# Swapping residues in a nanobody against acetylglutamate kinase, one mutant at a time

The target is acetylglutamate kinase from Flavobacteriales, possibly one domain of it, and the binder is a nanobody of 124 residues. Both chains are numbered sequentially as shown, so the nanobody numbers are not a standard antibody scheme.

Target: MKSELTIIKIGGKIISDSELLEKYLKKINQTNGNVIIVHGGGNIANDYFKKNNIPVKMINGRRITDKIAIEKLVMLYSGKINKNIISKLNKSEKKYIGLSGVDSKVILSKKREIKEVDYGFVGDITSINGIFLKLLIDNNIYPVICPITADKNGLLLNTNADTIATKVAIEMSKYYNLRLLYCFDKSGVLENNKVIKRINYHDYLNLLKNKTIKDGMIPKIENAFDSIKNGVKKVYIGDINIFENPNNSTEICLS

Starting nanobody: QVQLVESGGGLVQAGGSLRLSCAASRRIDDFSIMAWFRQAPGKEREFVAKIRRIADYPTYGDSVKGRFTISRDKGKNTVYLQMDSLKPEDTAVYYCAAALEAHDSDAPGFFDYWGQGTQVTVSS

The predicted pose of the binder on its target:
């Protein structure tokens, strides 16, 4: 019988709000069981670039991660944000380790190759070293993963944090009974200001057609479907209340 | 190294039909969305149709609704565009495109990979 593992993806808006982040990390520390934390940071990056007068380049509505940007993102994501999370988590007896994908090659990526536009140092995940992560967890050392990865030659790449959480969950489902929690600033997927408790494929297509689901929620929900199709037991989307009662959040399911 | 290769273009009379194919060098299930765009001389690229990996769900541009059908075949690693009731204004270079991440935009900038295009000419 497989042990349980919860993968918690903490969105950038939570990380930006120090008081809310502390409440989240306290809840995580109070929860028994194996955990992996994956965090974003994109909204903090934008604020940092504005404050430091670093131009944000956009082409066709998409952000470019040029050489200057990736250098700053590595410092911000794997240093400042990641270690701040570890610092707050260390208020408990649990042991945490801060990781990027480059550490022990735990997440390998390939630079996104686009003929017409170079969007810079953006990575698409090619592999996850699940055995290494299992080694840590089986020794009660819980990873906190930032959204930096690398290619096979060590090229540092910015990689979508929701995709990291999804791919890690799929890989770790080989070894554990996986629950994946996407945590953000809303109580779940909302329709008319009310949480939708369950979303299957039919529900999703209707919500997409009527524009209830749009923008960043689209890739999040499609990633959630991918994870369940590939062995993850449960996927929930919600706010901090997900830790007390996940049934008050949105569950993603196949049927 | 993702390659998308279109085929099936050509000359066809108005009212006729044509089927375009887009062969991918990697599994089409790696892409959240595959799409067709077209570009007539002197005009911007125009969205034609897209198909989401989720439930093979299609979406069409207003100018082609009811006439064109997008589909995909995972076994052949290919996306198709069936074009029926062709009009002279459908004359364009047709491009296959793919996006790794899901989105709800029809703008070309949201698509990561592109083919070289195939010419479709509809005579009156």
């Amino acid at each position: 019988m497989k042990s349980e593992l919860t993968i918690i993806k903490i969105g950038g808006k939570i990380i930006s709000d120090s008081e809310l982040l502390e409440k989240y990390l306290k809840k995580i520390n109070q929860t028994n069981g194996n955990v992996i934390i994956v965090h974003g940071g994109g909204n903090i990056a934008n604020d940092y670039f504005k404050k430091n007068n670093i131009p944000v380049k956009m082409i066709n509505g998409r952000r470019i991660t040029d050489k200057i940007a990736i250098e700053k993102l590595v410092m911000l994501y794997s240093g400042k944000i990641n270690k701040n999370i570890i610092s707050k988590l260390n208020k408990s007896e649990k042991k945490y380790i801060g990781l990027s994908g480059v550490d022990s090659k735990v997440i390998l990526s390939k630079k996104r190759e686009i003929k017409e536009v170079d969007y810079g140092f953006v990575g698409d995940i090619t592999s996850i070293n699940g055995i290494f992560l299992k080694l840590l967890i089986d020794n009660n050392i819980y990873p906190v993963i930032c959204p930096i990865t690398a290619d096979k030659n060590g090229l540092l790449l910015n990689t979508n944090a929701d995709t990291i959480a999804t791919k890690v969950a799929i890989e770790m489902s080989k070894y554990y009974n996986l629950r994946l929690l996407y945590c953000f600033d809303k109580s779940g997927v909302l329709e008319n200001n009310k949480v939708i408790k369950r979303i299957n494929y039919h529900d999703y297509l209707n919500l997409l057609k009527n524009k209830t689901i749009k923008d960043g929620m689209i890739p999040k929900i499609e990633n959630a479907f991918d994870s369940i199709k590939n062995g993850v037991k449960k996927v929930y989307i919600g706010d901090i209340n997900i830790f007390e009662n996940p049934n008050n959040s949105t569950e993603i399911c196949l049927s | 190294q993702v390659q998308l290769v279109e085929s099936g273009g050509g000359l066809v009379q108005a009212g006729g039909s044509l089927r375009l194919s887009c062969a991918a060098s990697r599994r089409i299930d790696d892409f959240s969305i595959m799409a067709w765009f077209r570009q007539a001389p002197g005009k911007e690229r125009e969205f034609v149709a897209k198909i989401r990996r989720i439930a093979d769900y299609p979406t069409y541009g207003d100018s082609v609704k009811g006439r064109f059908t997008i589909s995909r075949d995972k076994g052949k690693n290919t996306v198709y565009l069936q074009m029926d009731s062709l009009k002279p204004e459908d004359t364009a270079v047709y491009y296959c495109a793919a996006a790794l991440e899901a989105h709800d935009s029809d703008a070309p900038g949201f698509f990561d990979y592109w083919g070289q295009g195939t010419q479709v000419t509809v005579s009156s």

The site combines a greasy patch with a lot of charge. On the target's helices, Tyr201, Tyr204, Leu205, Leu208 and Phe225 offer hydrophobic surface, with Glu222 and Asp226 close by. The loops bring Asn60, Gly61, Arg62, Arg112 and Lys115, and a strand adds Asp124.

In the starting model, the binder's CDR2 covered the helices: Arg52 and Arg53 made salt bridges with the target's Glu222 and Asp226, Ile54 rested on Tyr201 and Tyr204, and Tyr57 on Leu205. CDR3 ran towards the loops, where Asp112 paired with the target's Arg62.

Everything below, structures and effects alike, was computed from models and interface scores; nothing was measured at the bench. Each mutant was built on the best design so far and replaced it only if predicted to be better.

## Aspartate in place of Phe111

Putting aspartate in place of Phe111 seemed to leave the predicted affinity intact, so the starting design stayed the best so far. Phe111 is in CDR3, and its side chain had no lasting contact with the target. Neither did the aspartate. The swap traded a large aromatic for a small negative charge, but with no target partner on either side of the change, a level result is unsurprising. Ile54 of the binder also picked up the target's Phe225, with no visible benefit.

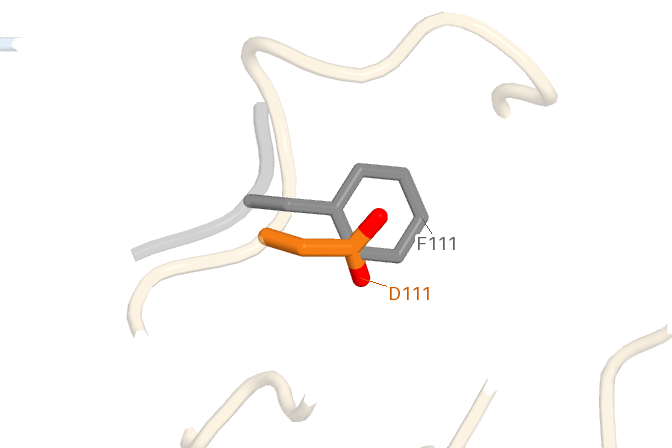
Close-up of aspartate in place of Phe111, with the old side chain in gray and the new one in orange; no target residue (these are blue in the close-ups) is near enough to be drawn. Dashes in these pictures mark polar contacts in a single prediction; some don't hold up in repeat predictions, and the text doesn't count them.

## Phenylalanine in place of Leu100

Carrying phenylalanine in place of Leu100, the binder formed a modelled interaction with the target that matched that of the best design so far, which was kept. Leu100, also in CDR3, had leaned on the target's Arg112. The larger phenylalanine sat against Asp124 instead. One hydrophobic side chain had replaced another, and both met a charged neighbor, which probably left little to choose between them. Small extra contacts from Ile54 to Phe225 and from Ala55 to Tyr201 did not change the verdict.

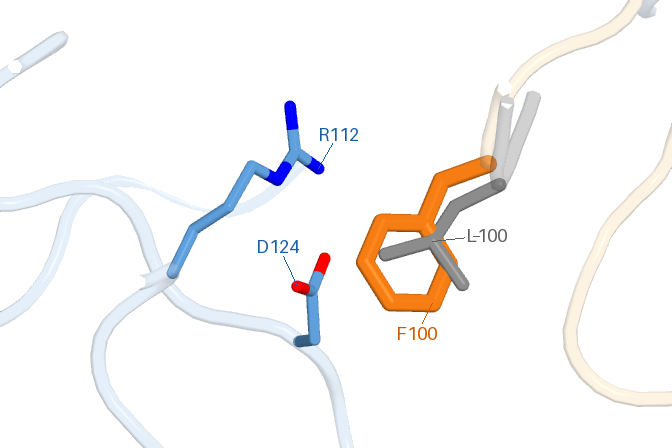
Close-up of phenylalanine in place of Leu100, with the target's Arg112 and Asp124.

## Tyrosine in place of Phe111

For the mutant with tyrosine in place of Phe111, predicted binding probably persisted unchanged, and the best design so far stayed put. This swap kept the aromatic ring and added a hydroxyl, but the side chain still found no lasting partner on the target. Nearby, Phe110 gained contact with Asn60, and Ile54 with Phe225. As with aspartate here, the likely reason is that this side chain had no target contact to improve or spoil.

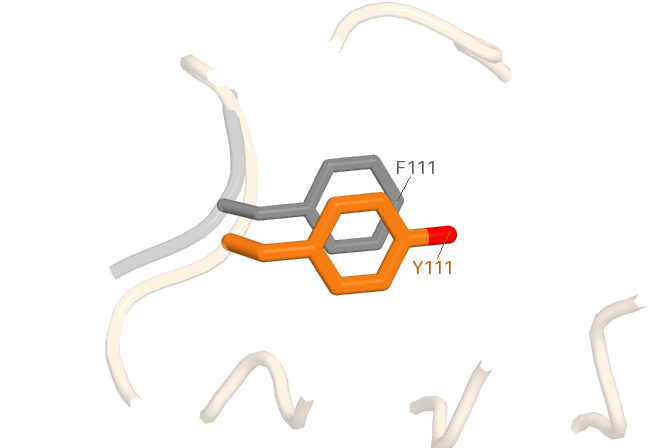
Close-up of tyrosine in place of Phe111, with no target residue near enough to be drawn.

## Phenylalanine in place of Tyr57, with asparagine in place of His103

The affinity of this double mutant probably stayed level with the best design so far, by the same computed comparison, and the design was not replaced. In CDR2, Tyr57 lay against the target's Leu205, and phenylalanine did the same. In CDR3, His103 only grazed Ile218, as did asparagine. The hydroxyl removed from position 57 was making no hydrogen bond to the target in this model, so its loss probably cost little.

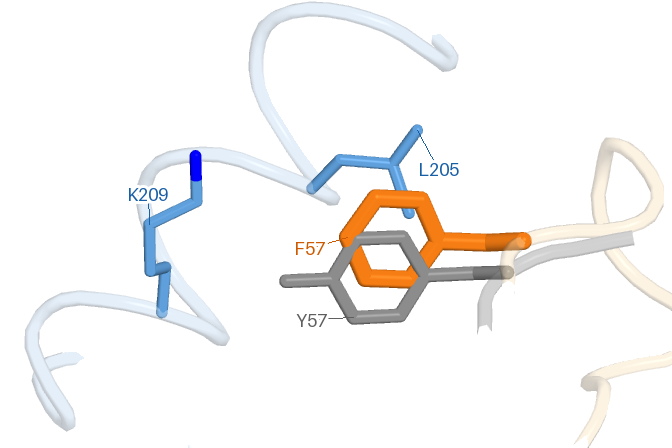
Close-up of phenylalanine in place of Tyr57, with the target's Leu205 and Lys209.

## Proline in place of Ala102 and of Asp112

This double mutant was scored against the best design so far, and its predicted binding was judged equivalent, so neither proline was carried forward. Ala102 had touched Ile218, Pro219 and Glu222; proline kept the last two and reached Asn223. At position 112 the change was starker: the salt bridge from Asp112 to the target's Arg62 disappeared, since proline has no charge, and the new side chain rested on Arg112. Tyr57 gained contact with Leu208 and Lys209, which may have offset the loss. With two swaps made together, their separate effects can't be told apart.

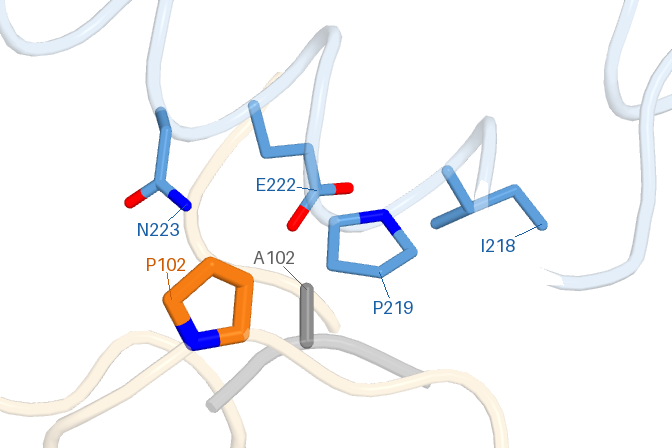
Close-up of proline in place of Ala102, with the target's Ile218, Pro219, Glu222 and Asn223.

## Glutamine in place of Arg53

Glutamine in place of Arg53 seemed to enhance the predicted affinity by a large margin, and this mutant became the best design so far. On paper it gave something up: Arg53 in CDR2 had a salt bridge with the target's Asp226, while the neutral glutamine made only slight contact with Lys229. Asp112 lost its salt bridge with Arg62 as well.

But the whole binder settled differently. Ile54 reached Phe225, Ala55 met Leu205, and the Tyr57 side chain hydrogen-bonded to the backbone of Leu208. The gain probably came from this better fit of CDR2 on the greasy patch rather than from anything glutamine itself touched.

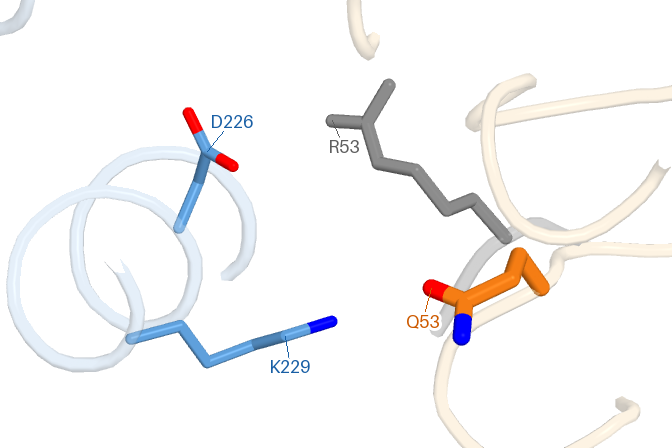
Close-up of glutamine in place of Arg53, with the target's Asp226 and Lys229.

## Methionine in place of Ser32, with tyrosine in place of Phe110

Carrying both swaps, the binder formed a modelled interaction with the target that was stronger than that of the best design so far, and it took over that role. Ser32 in CDR1 had been too short to make lasting contact; methionine, longer and more hydrophobic, lay against Glu222 and Asp226. In CDR3, tyrosine kept the contact Phe110 had made with the target's Arg62.

Gln53 now hydrogen-bonded to Lys229, while Tyr57 lost its bond to the backbone of Leu208. The new methionine contact is a plausible source of the gain, but neither swap was tested alone.

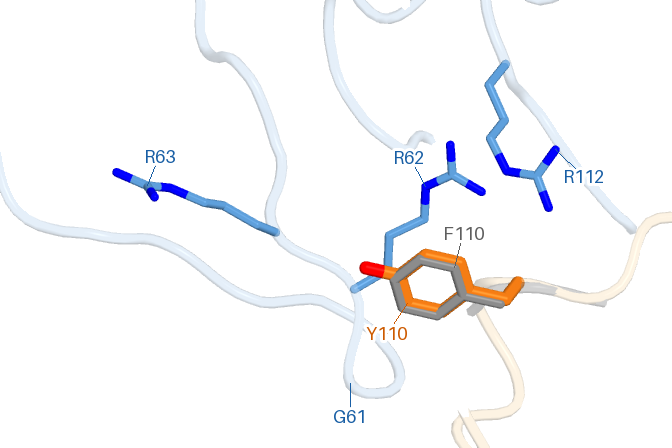
Close-up of tyrosine in place of Phe110, with the target's Gly61, Arg62, Arg63 and Arg112.

## Histidine in place of Glu101, with phenylalanine in place of Asp112

For this double mutant, predicted binding probably deteriorated, and badly, so the best design so far was kept. Glu101 in CDR3 had hydrogen-bonded to the target's Thr163 and formed a salt bridge with Lys167. Histidine kept only looser contact with Thr163 and touched Asp124. Asp112, paired with Arg112 in this pose, gave way to a phenylalanine that merely rested on that arginine.

Two negative charges facing positive target residues were gone, which is the likely reason for the drop, though the share of each swap is unknown.

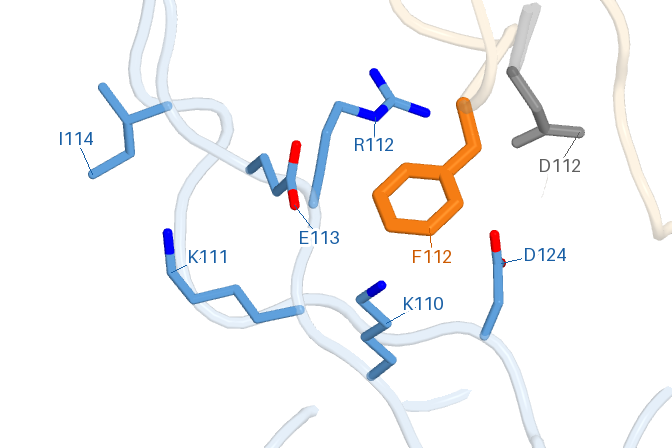
Close-up of phenylalanine in place of Asp112, with the target's Lys110, Lys111, Arg112, Glu113, Ile114 and Asp124.

## Glycine in place of Asp104

The affinity of the glycine mutant probably sank far below the best design so far, according to the model, and the swap was dropped. That may surprise, because Asp104 in CDR3 sits near the target's Asp215, a like charge that looks unfavorable. Glycine removed the charge, but also the side chain that touched Asp215, leaving only a faint contact with Ile218.

The binder shifted, and Met32 let go of Asp226. Glycine also makes a loop more flexible, which may have contributed.

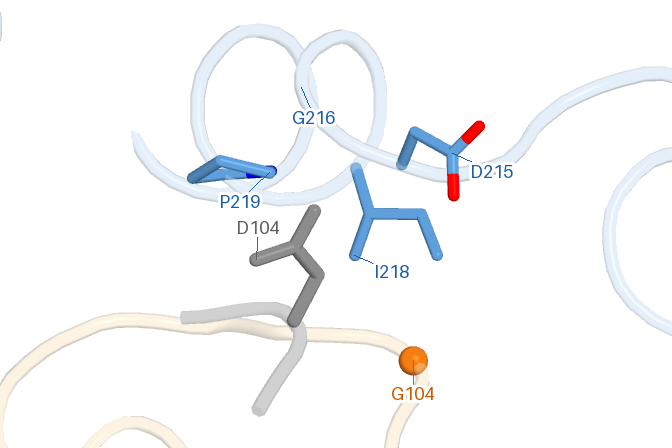
Close-up of glycine in place of Asp104, with the target's Asp215, Gly216, Ile218 and Pro219.

## Serine in place of Asp104, with tryptophan in place of Tyr110

This double mutant was scored against the best design so far, and its predicted binding was judged far worse; it was not kept. Serine still touched Asp215. Tryptophan seemed to do well locally, covering the target's Asn60, Gly61 and Arg62 and hydrogen-bonding to the backbone of Asn60.

Yet the neighboring CDR3 residues came loose: Ala107 left Gly61, Pro108 left Asn60, and Gly109 lost its backbone hydrogen bonding with Asn60. The bulkier ring may have pushed that stretch away, but the serine swap could also have contributed.

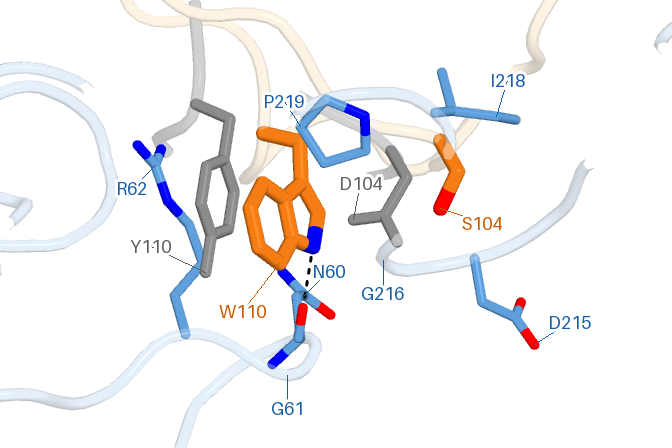
Close-up of tryptophan in place of Tyr110 and serine in place of Asp104, with the target's Asn60, Gly61, Arg62, Asp215, Gly216, Ile218 and Pro219.

## Tryptophan in place of Asp104, with alanine in place of Tyr110

This pair of swaps seemed to diminish the predicted affinity severely, and the best design so far stood. Tryptophan at 104 spread over the target's Asp215, Gly216 and Pro219, more surface than aspartate had covered. Alanine at 110 lost the side-chain contact with Arg62, leaving a hydrogen bond from its backbone.

The contacts of Ala107, Pro108 and Gly109 vanished again, and that shared loss probably outweighed the added surface. Which swap caused it can't be settled here.

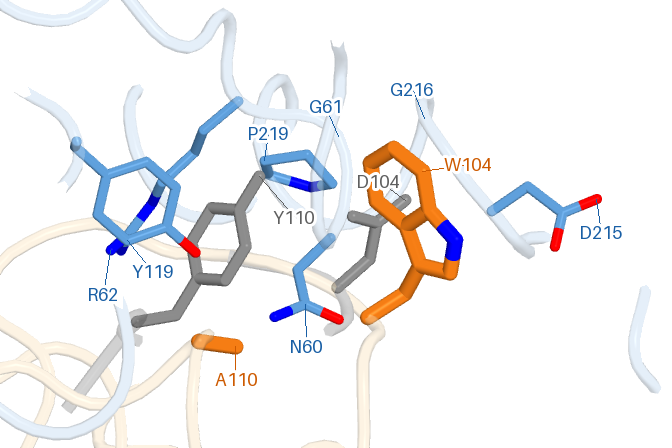
Close-up of tryptophan in place of Asp104 and alanine in place of Tyr110, with the target's Asn60, Gly61, Arg62, Tyr119, Asp215, Gly216 and Pro219.

## Valine in place of Ala55

Carrying valine in place of Ala55, the binder formed a modelled interaction with the target that was stronger than that of the best design so far, so valine was carried forward. Ala55, in the middle of CDR2, had touched only Leu205. Valine reached Tyr201 and Tyr204 too.

Asp104 also gained contact with Ile218, while Gln53 lost its hydrogen bond to Lys229. A slightly larger hydrophobic side chain on a greasy patch is the simplest explanation.

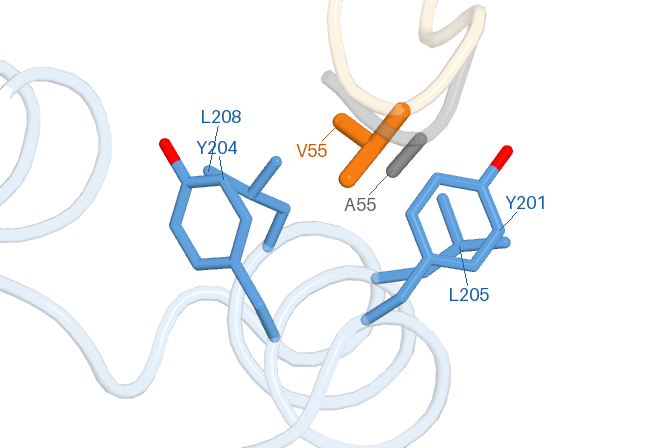
Close-up of valine in place of Ala55, with the target's Tyr201, Tyr204, Leu205 and Leu208.

## Glycine in place of Val55

For the mutant with glycine at this same position, predicted binding probably deteriorated sharply, and valine was retained. Without a side chain, position 55 lost both tyrosines and kept only a trace of contact with Leu205. Tyr57 came away from Leu205 as well, and Asp104 from Ile218. The likely reason is the missing hydrophobic bulk, in line with valine having been predicted to beat alanine.

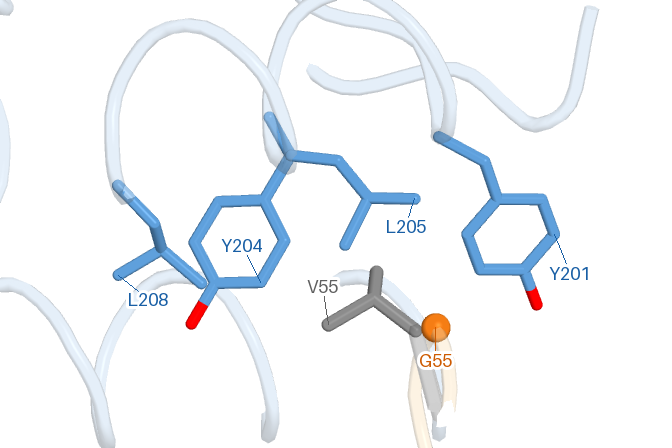
Close-up of glycine in place of Val55, with the target's Tyr201, Tyr204, Leu205 and Leu208.

## Leucine in place of Tyr110

The affinity of the leucine mutant probably sank far below the best design so far, again as a prediction, and Tyr110 stayed. Leucine still touched the target's Arg62 and added Asn60. The model even gained salt bridges, from Arg45 to Glu116 and from Glu101 to Arg62.

Against that, Ala107, Pro108 and Gly109 lost their contacts with Gly61 and Asn60, as in the two double mutants that changed position 110. That loss is the likelier reason for the drop, and here it followed from a single swap.

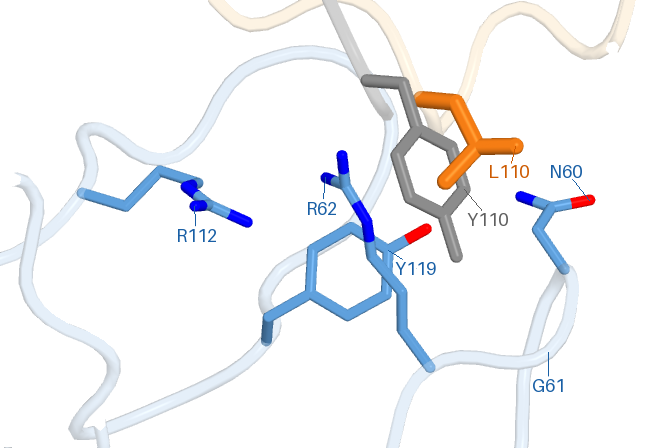
Close-up of leucine in place of Tyr110, with the target's Asn60, Gly61, Arg62, Arg112 and Tyr119.

## Tyrosine in place of His103

This mutant was scored against the best design so far, and its predicted binding was judged far worse, so His103 was kept. The histidine had only grazed Pro219. Tyrosine swung onto the target's Arg62, the residue Tyr110 already used, and the binder shifted.

Once more the contacts of Ala107, Pro108 and Gly109 were lost. A bulky side chain crowding this part of CDR3 is a reasonable guess at the cause.

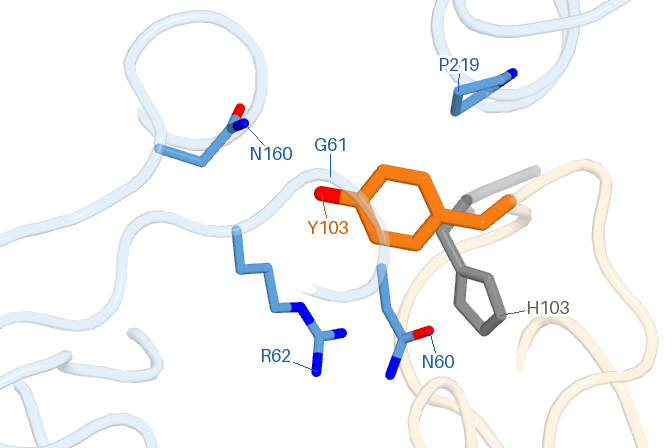
Close-up of tyrosine in place of His103, with the target's Asn60, Gly61, Arg62, Asn160 and Pro219.

## The best design overall

The best design overall was the mutant that gained valine at position 55. It differs from the start by Met32, Gln53, Val55 and Tyr110, and is predicted to bind far better than the start did.

Final nanobody: QVQLVESGGGLVQAGGSLRLSCAASRRIDDFMIMAWFRQAPGKEREFVAKIRQIVDYPTYGDSVKGRFTISRDKGKNTVYLQMDSLKPEDTAVYYCAAALEAHDSDAPGYFDYWGQGTQVTVSS

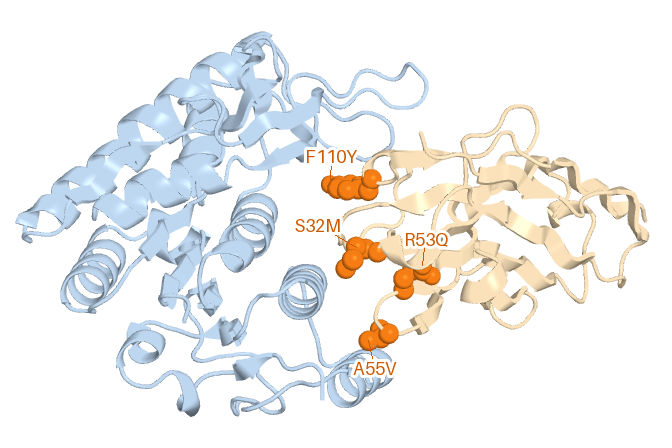
The whole final complex, with the target in pale blue, the binder in pale orange, and the side chains that differ from the start as orange spheres.

## What this target wants from a binder

The predictions favor a hydrophobic CDR2 on the target's helices. Position 55 gave the clearest trend: valine beat alanine, and glycine was far worse than valine. Ile54 and Tyr57 cover the same patch, and an aromatic at 57 looks sensible. Position 53 favored neutral glutamine over arginine, even at the price of a salt bridge. At position 32, methionine is promising but unproven, having arrived together with Tyr110.

In CDR3, the predictions favor keeping acids at 101 and 112 in the final pose, facing Thr163 and the target's positive residues, though they were lost together in the mutant that suggests this. Proline at 112 was tolerated in the earlier pose. Asp104 is best left alone despite its like-charged neighbor: glycine alone was far worse, and serine and tryptophan fared no better in double mutants.

Above all, the stretch from 107 to 109 should stay seated on Asn60 and Gly61. Tyrosine at 110 seems to suit that, whereas leucine there, or tyrosine at 103, went with its loss. Positions 100 and 111 looked forgiving, but they were tested only in the starting pose. What to avoid, then, is bulk at 103, a bare glycine at 55 or 104, and judging a swap by its own new contacts while its neighbors let go.